The binder covers a surface of a bacterial protein-tyrosine-phosphatase made of two helices, the strand between them and nearby loops. It is a 73-residue minibinder that meets this surface with its first and third helices. All structures and effects on binding here are computed rather than measured, and may be mistaken.

Target: MNLLFVCSKNRQRSPTAAHVVANDPEFADAGYEALSAGLNADSDTPLTPDLIRWADVVLVMEPGQRTRLSRRFRAHLRGKRVVCLSVPDRFEVLDPELIELLRRRLRQHLR

Starting binder: QKLTKEERKRYAKEFRELQKELAAVVQKGTEAAFEEFLKELQERRKKGKIHKIDFRFAERQYQQRYQLWKRRQ

Predicted starting complex, target first:
């Protein structure tokens, strides 16, 4: 199952989520793969239609990102499951509190 | 796992650098760039110059990104 994590710049929340999926046995051993991307044009890894096609589930961090995603990629998201994890923008990358929160939200949404 | 604040900062810096390197490889978009990235990543692991959790992340990212790139060729 392919998980695409999306936030604005792909610097902290979305890369940490992909790192969790790769390394936490609960997800890594359950057949999940993860990539991350940014909605902003200045992102190192901007979101593309190819990434959306690759994804089985698209996961955003905030409701505003879901709105931006839907407006820009409406056709590509048809039939795609889109989930908002509700993870605020106040963490450094790989922050242990961010990791714990992401694990909890992933369990809630991927059951 | 028990990481001090300083250890966490080191691994976060390493992680950020790997993301930038992989992004640069994807942007360059050549078979040689992908091959060189994987070869260098494996060398760093053998020499103990990358932590195992960051290596596992980078290797999985590489595999998925390379597959996507190959399909577009």
């Amino acid at each position: 199952m392919n998980l695409l994590f999306v936030c604005s710049k792909n610097r902290q929340r979305s890369p940490t989520a992909a790192h969790v999926v790769a390394n936490d046995p609960e997800f890594a051993d359950a057949g999940y793969e993860a990539l991350s991307a940014g909605l902003n044009a200045d992102s190192d890894t901007p979101l593309t239609p190819d990434l959306i096609r690759w994804a089985d589930v698209v996961l955003v961090m905030e409701p505003g990102q879901r709105t931006r995603l839907s407006r820009r990629f409406r056709a590509h998201l048809r039939g795609k499951r889109v989930v908002c994890l509700s993870v605020p923008d106040r963490f450094e990358v790989l922050d242990p509190e961010l990791i714990e929160l992401l694990r909890r939200r992933l369990r809630q949404h991927l059951r | 796992q028990k990481l001090t604040k300083e250890e966490r900062k080191r691994y976060a810096k390493e992680f950020r650098e790997l993301q930038k390197e992989l992004a640069a490889v994807v942007q360059k978009g050549t078979e040689a760039a992908f091959e060189e990235f994987l070869k260098e990543l494996q060398e760093r692991r053998k020499k103990g110059k990358i932590h195992k959790i960051d290596f596992r992340f980078a290797e999985r990212q590489y595999q998925q990104r390379y597959q996507l790139w190959k399909r577009r060729q």

Mutations are always in the binder. Each mutant is compared with the parent sequence, the best design up to that point.

R56W replaces a helix 3 arginine that hydrogen-bonds to the backbone of target A22 and rests against N23. The mutant scores far below the parent sequence. The model cannot place it reliably on the target, so there are no contacts to explain the drop.

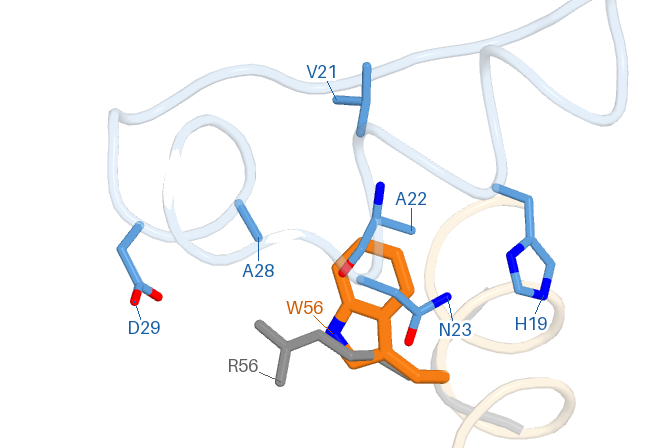
R56W laid onto the parent's pose near target A22 and N23, with the old side chain gray, the new one orange and target residues blue. Throughout, dashed lines are the polar contacts of just the one model drawn; the text counts only contacts that most of the models share.

R56M puts a flexible, nonpolar side chain in place of the same arginine. It is predicted to impair binding. M56 finds no lasting partner, and hydrogen bonds from binder I53 to target N23 and binder D54 to target H19 disappear. The cost may come from loosening this whole polar patch.

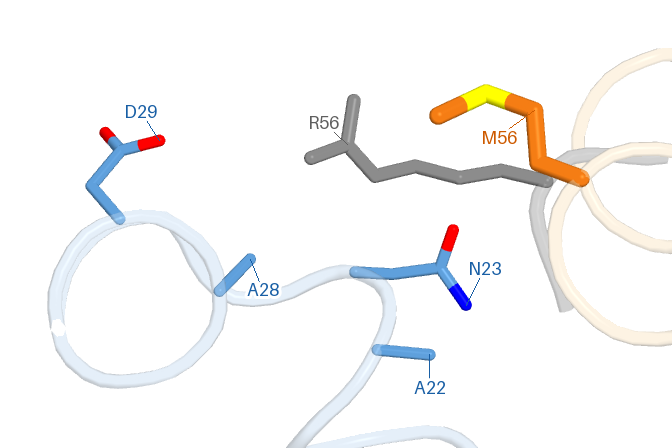
R56M near target A22 and N23.

K20G removes a helix 1 lysine that only grazes target D44. The score is essentially unchanged. Glycine makes no consistent contact, and binder R56 slips off target N23, suggesting that neither light touch matters much.

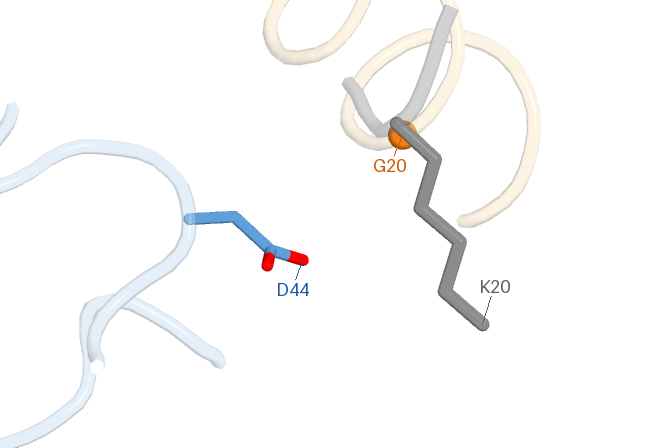
K20G near target D44.

D54P/Q64R alters two helix 3 residues. D54 hydrogen-bonds to target H19, while Q64 lies against target E33, L35 and W54 and hydrogen-bonds to that tryptophan. The pair is expected to hurt badly. R64 gains a salt bridge to E33 but leaves W54, P54 loses H19, and contacts shift along helix 1. Proline can also distort a helix, but the blame cannot be assigned to either mutation alone.

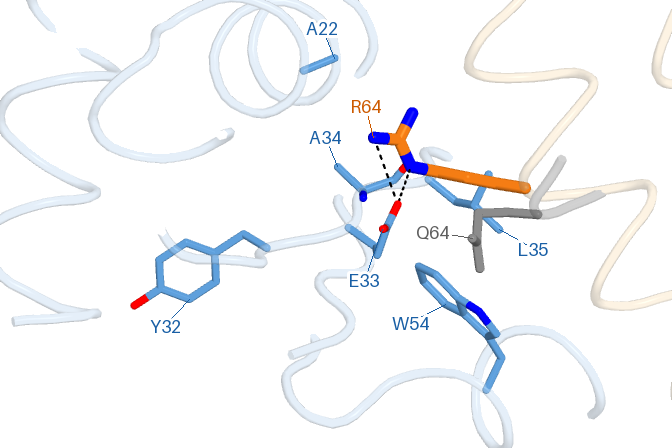
Q64R among target E33, L35 and W54.

Q19N/F57Y changes a glutamine resting on target P15 and a phenylalanine lying against target A18 and H19. By the model, this mutant is far more likely to bind, and it becomes the parent sequence. The shorter N19 only brushes P15, while Y57 keeps the ring's partners and adds a hydroxyl, which may suit a partly exposed site. Binder R60 loses a hydrogen bond to the target Y32 backbone, and binder Q61 comes off target L35. These contacts do not explain the gain, and neither mutation is tested alone.

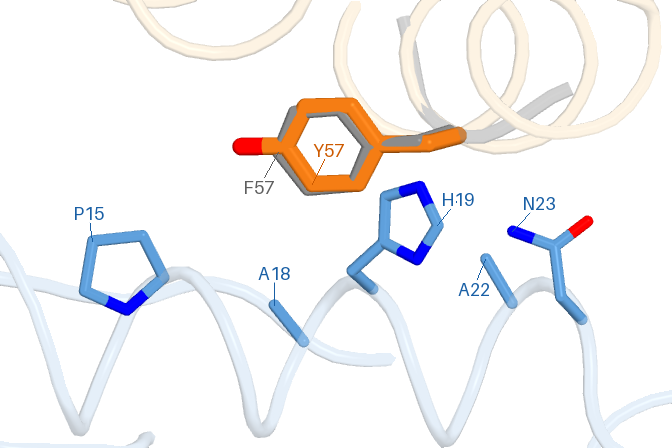
F57Y beside target A18 and H19.

Y11N replaces a helix 1 tyrosine that makes only glancing contact with target L94. It is predicted to improve binding and is carried forward. N11 is just as peripheral, but binder R65 now lies against target L51, so any benefit is probably indirect, perhaps a small shift in how the helices sit.

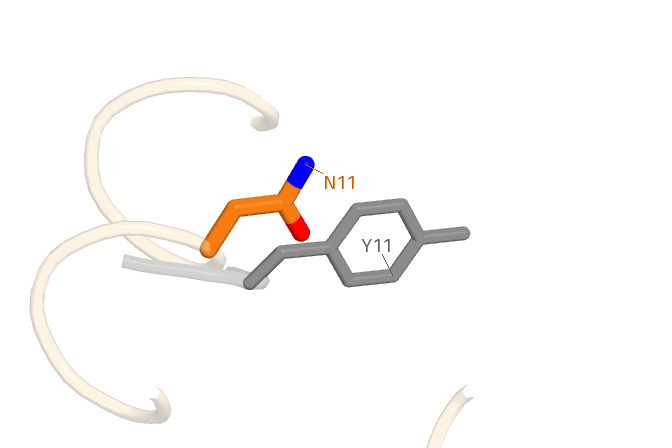
Y11N, with no target residue near enough to be drawn.

R72Y swaps out an arginine near the end of helix 3 that forms a salt bridge with target D50. The mutant scores level with the parent sequence, which stays. Tyrosine still leans on D50 without the charge pairing, suggesting that this bridge contributes little.

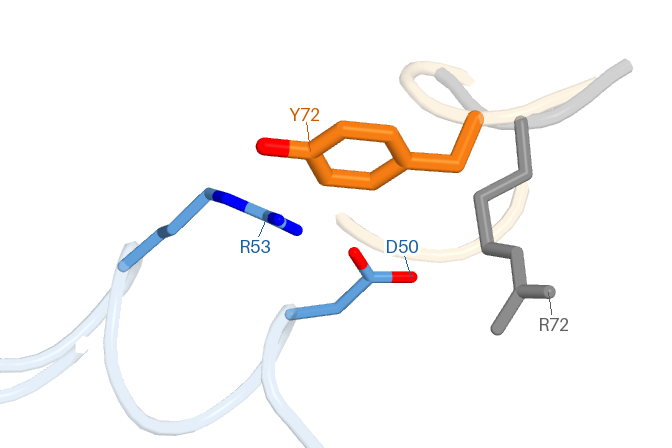
R72Y near target D50 and R53.

R60K changes an arginine that rests on target A22 and forms a salt bridge with E33. No real change in binding is predicted. Lysine preserves both interactions, so a long, positive side chain appears sufficient.

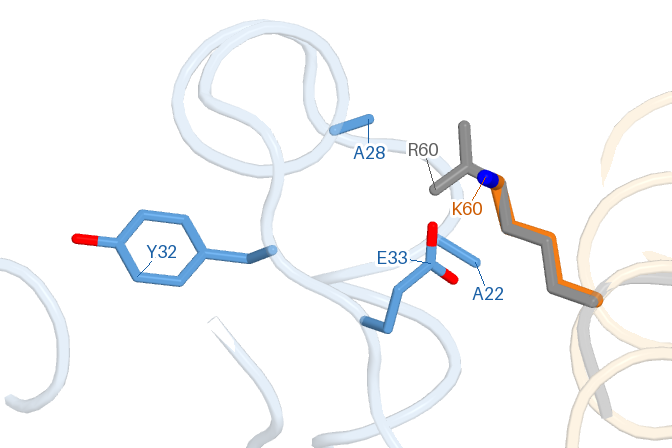
R60K between target A22 and E33.

R56Y returns to the arginine that hydrogen-bonds to the target A22 backbone. This mutant is neither superior nor inferior by the score. Tyrosine only skims A22 and N23, so the hydrogen bond seems dispensable in this parent sequence, and there is room for a ring.

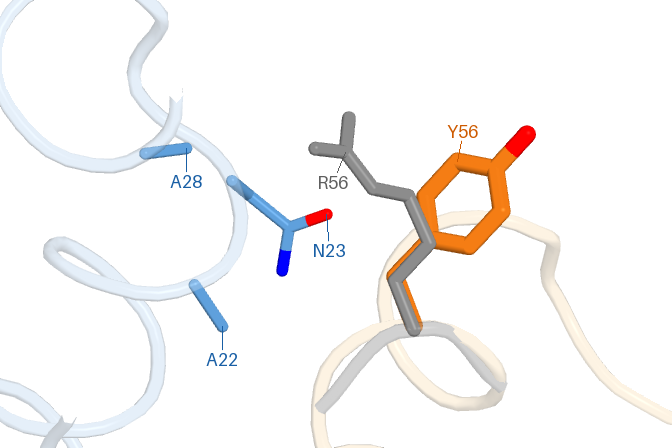
R56Y near target A22 and N23.

R72E reverses the charge of the residue paired with target D50. The model finds it about as likely to bind as the parent sequence. E72 stays against D50 despite their like charges, perhaps because water screens charges at the interface rim.

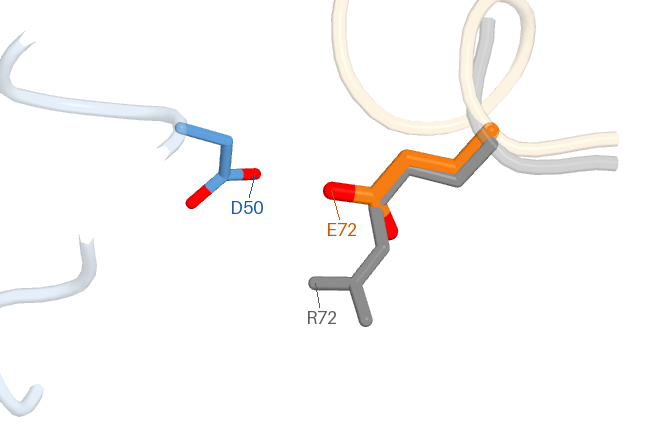
R72E beside target D50.

A12R/F15W enlarges an alanine that grazes target V93 and a phenylalanine nestled among target P15, H19, V93 and L94. The mutant is markedly inferior by the score. R12 reaches V93 and forms a salt bridge with E92, but W15 loses V93, and binder R8 and R65 leave target P96 and L51. The added bulk may disturb a snug hydrophobic fit, though either mutation could be responsible.

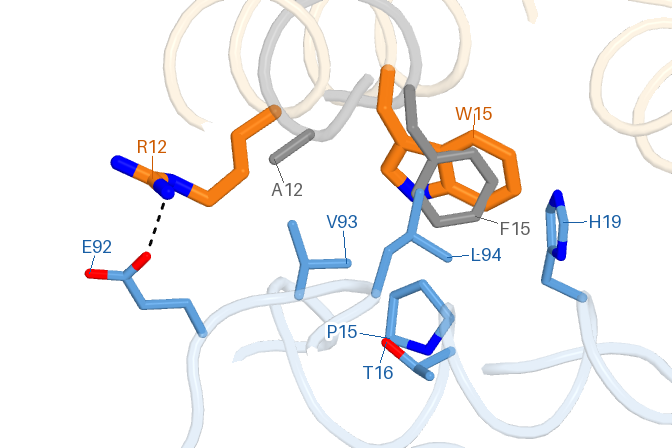
A12R/F15W near target P15, H19, E92, V93 and L94.

D54A trims the aspartate that hydrogen-bonds to target H19, this time with no accompanying mutation. It is expected to hurt binding. Alanine has no stable partner and nothing else is lost, which points to the hydrogen bond as useful and fits the earlier D54P/Q64R result.

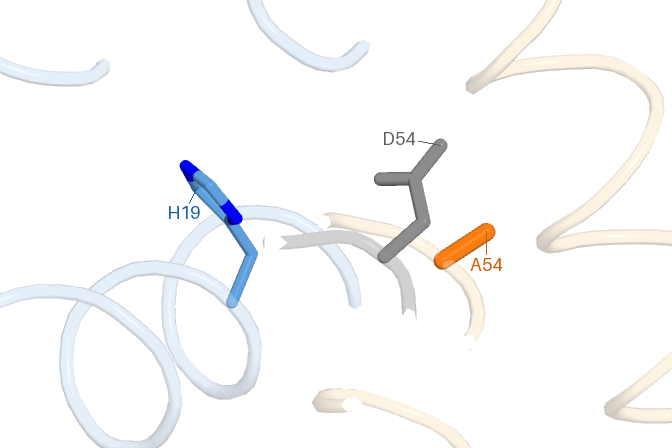
D54A near target H19.

R60Y puts an aromatic ring where arginine touches target A22 and pairs with E33. It scores far below the parent sequence. Y60 keeps A22 but loses the salt bridge, and binder R65 leaves target L51. Since lysine is tolerated, positive charge facing E33 is the likely requirement, although the ring's shape may also count.

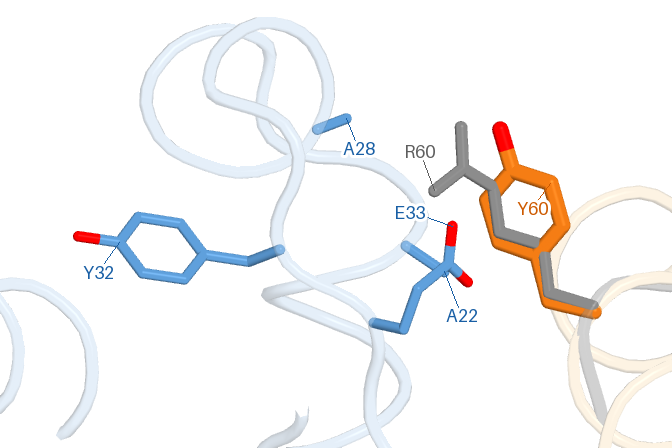
R60Y near target A22 and E33.

R56N shortens the side chain that bonds to the target A22 backbone. The predicted effect is neutral. N56 hydrogen-bonds to target N23 instead, and binder R60 gains a bond to the target A28 backbone, so the polar contacts seem able to rearrange.

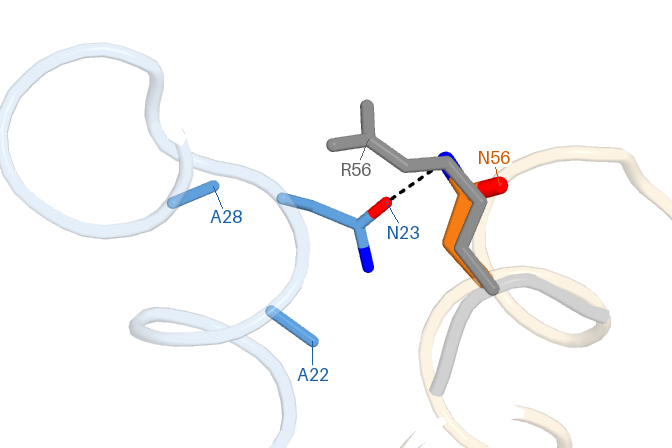
R56N near target A22, N23 and A28.

R56I/L68W replaces that same arginine along with a leucine resting on target W54. By the model, the mutant is less likely to bind. I56 lies against N23, and W68 against R53 and W54, but binder Q27 and R65 lose hydrogen bonds to the target backbone at D44 and S36, and R65 leaves L51. The larger ring may nudge the binder out of position, though the isoleucine could also contribute.

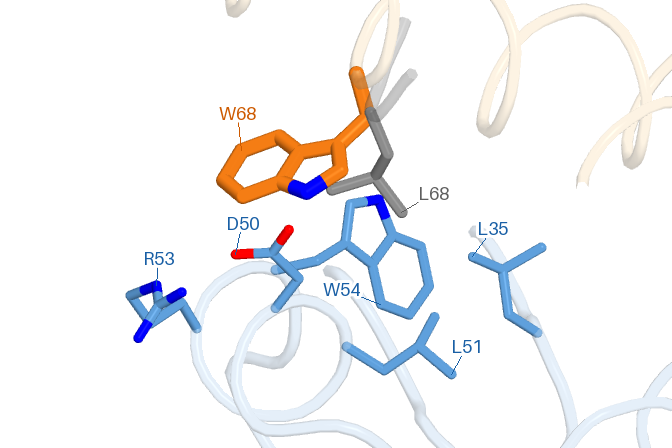
L68W near target R53 and W54.

I53G removes a side chain that lies against target H19 and N23, at a position whose backbone hydrogen-bonds to N23. The mutant scores above the parent sequence and replaces it. The G53 backbone now bonds to both H19 and N23, although binder R65 leaves target L51. Losing the branched side chain probably lets the main chain approach these polar residues more closely.

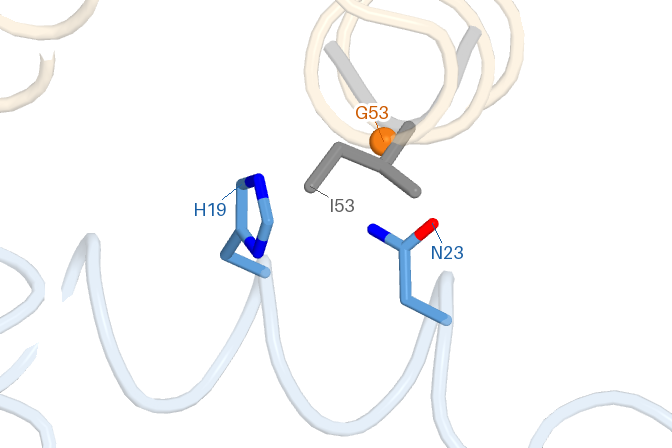
I53G beside target H19 and N23.

The best design overall combines Y11N/Q19N/I53G/F57Y. It scores far above the starting binder, and its interface is modelled with confidence.

Final binder: QKLTKEERKRNAKEFRELNKELAAVVQKGTEAAFEEFLKELQERRKKGKIHKGDFRYAERQYQQRYQLWKRRQ

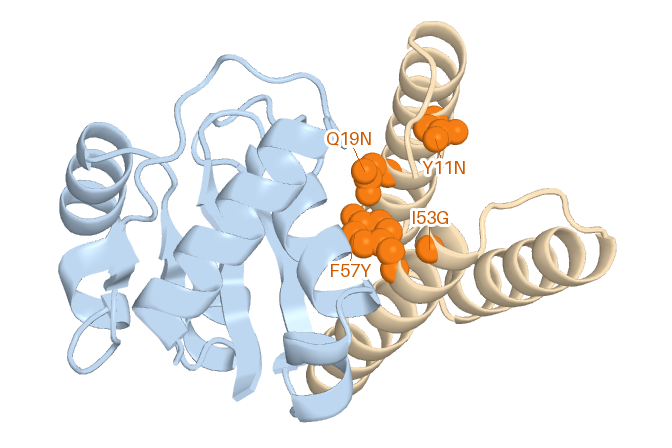
The final complex, with the target pale blue, the binder pale orange and side chains that differ from the start as orange spheres.

The predictions favor a binder built around target H19, with glycine at binder position 53 to offer its backbone, aspartate at 54 to hydrogen-bond, and aromatic rings at 15 and 57. Tyrosine at 57 is supported only together with asparagine at 19, and asparagine is preferred to tyrosine at the peripheral position 11. Position 60 needs arginine or lysine facing target E33. Binder Q61 and R65 bond to the backbone of the target strand, while Q64 and L68 cover target W54, though none is tested alone.

Positions 20 and 72 appear forgiving, and in the later parent sequence 56 accepts arginine, asparagine or tyrosine. The predictions argue against tryptophan or methionine at 56, alanine at 54 and tyrosine at 60. They also disfavor D54P/Q64R, A12R/F15W and R56I/L68W, where new contacts come at the expense of existing ones.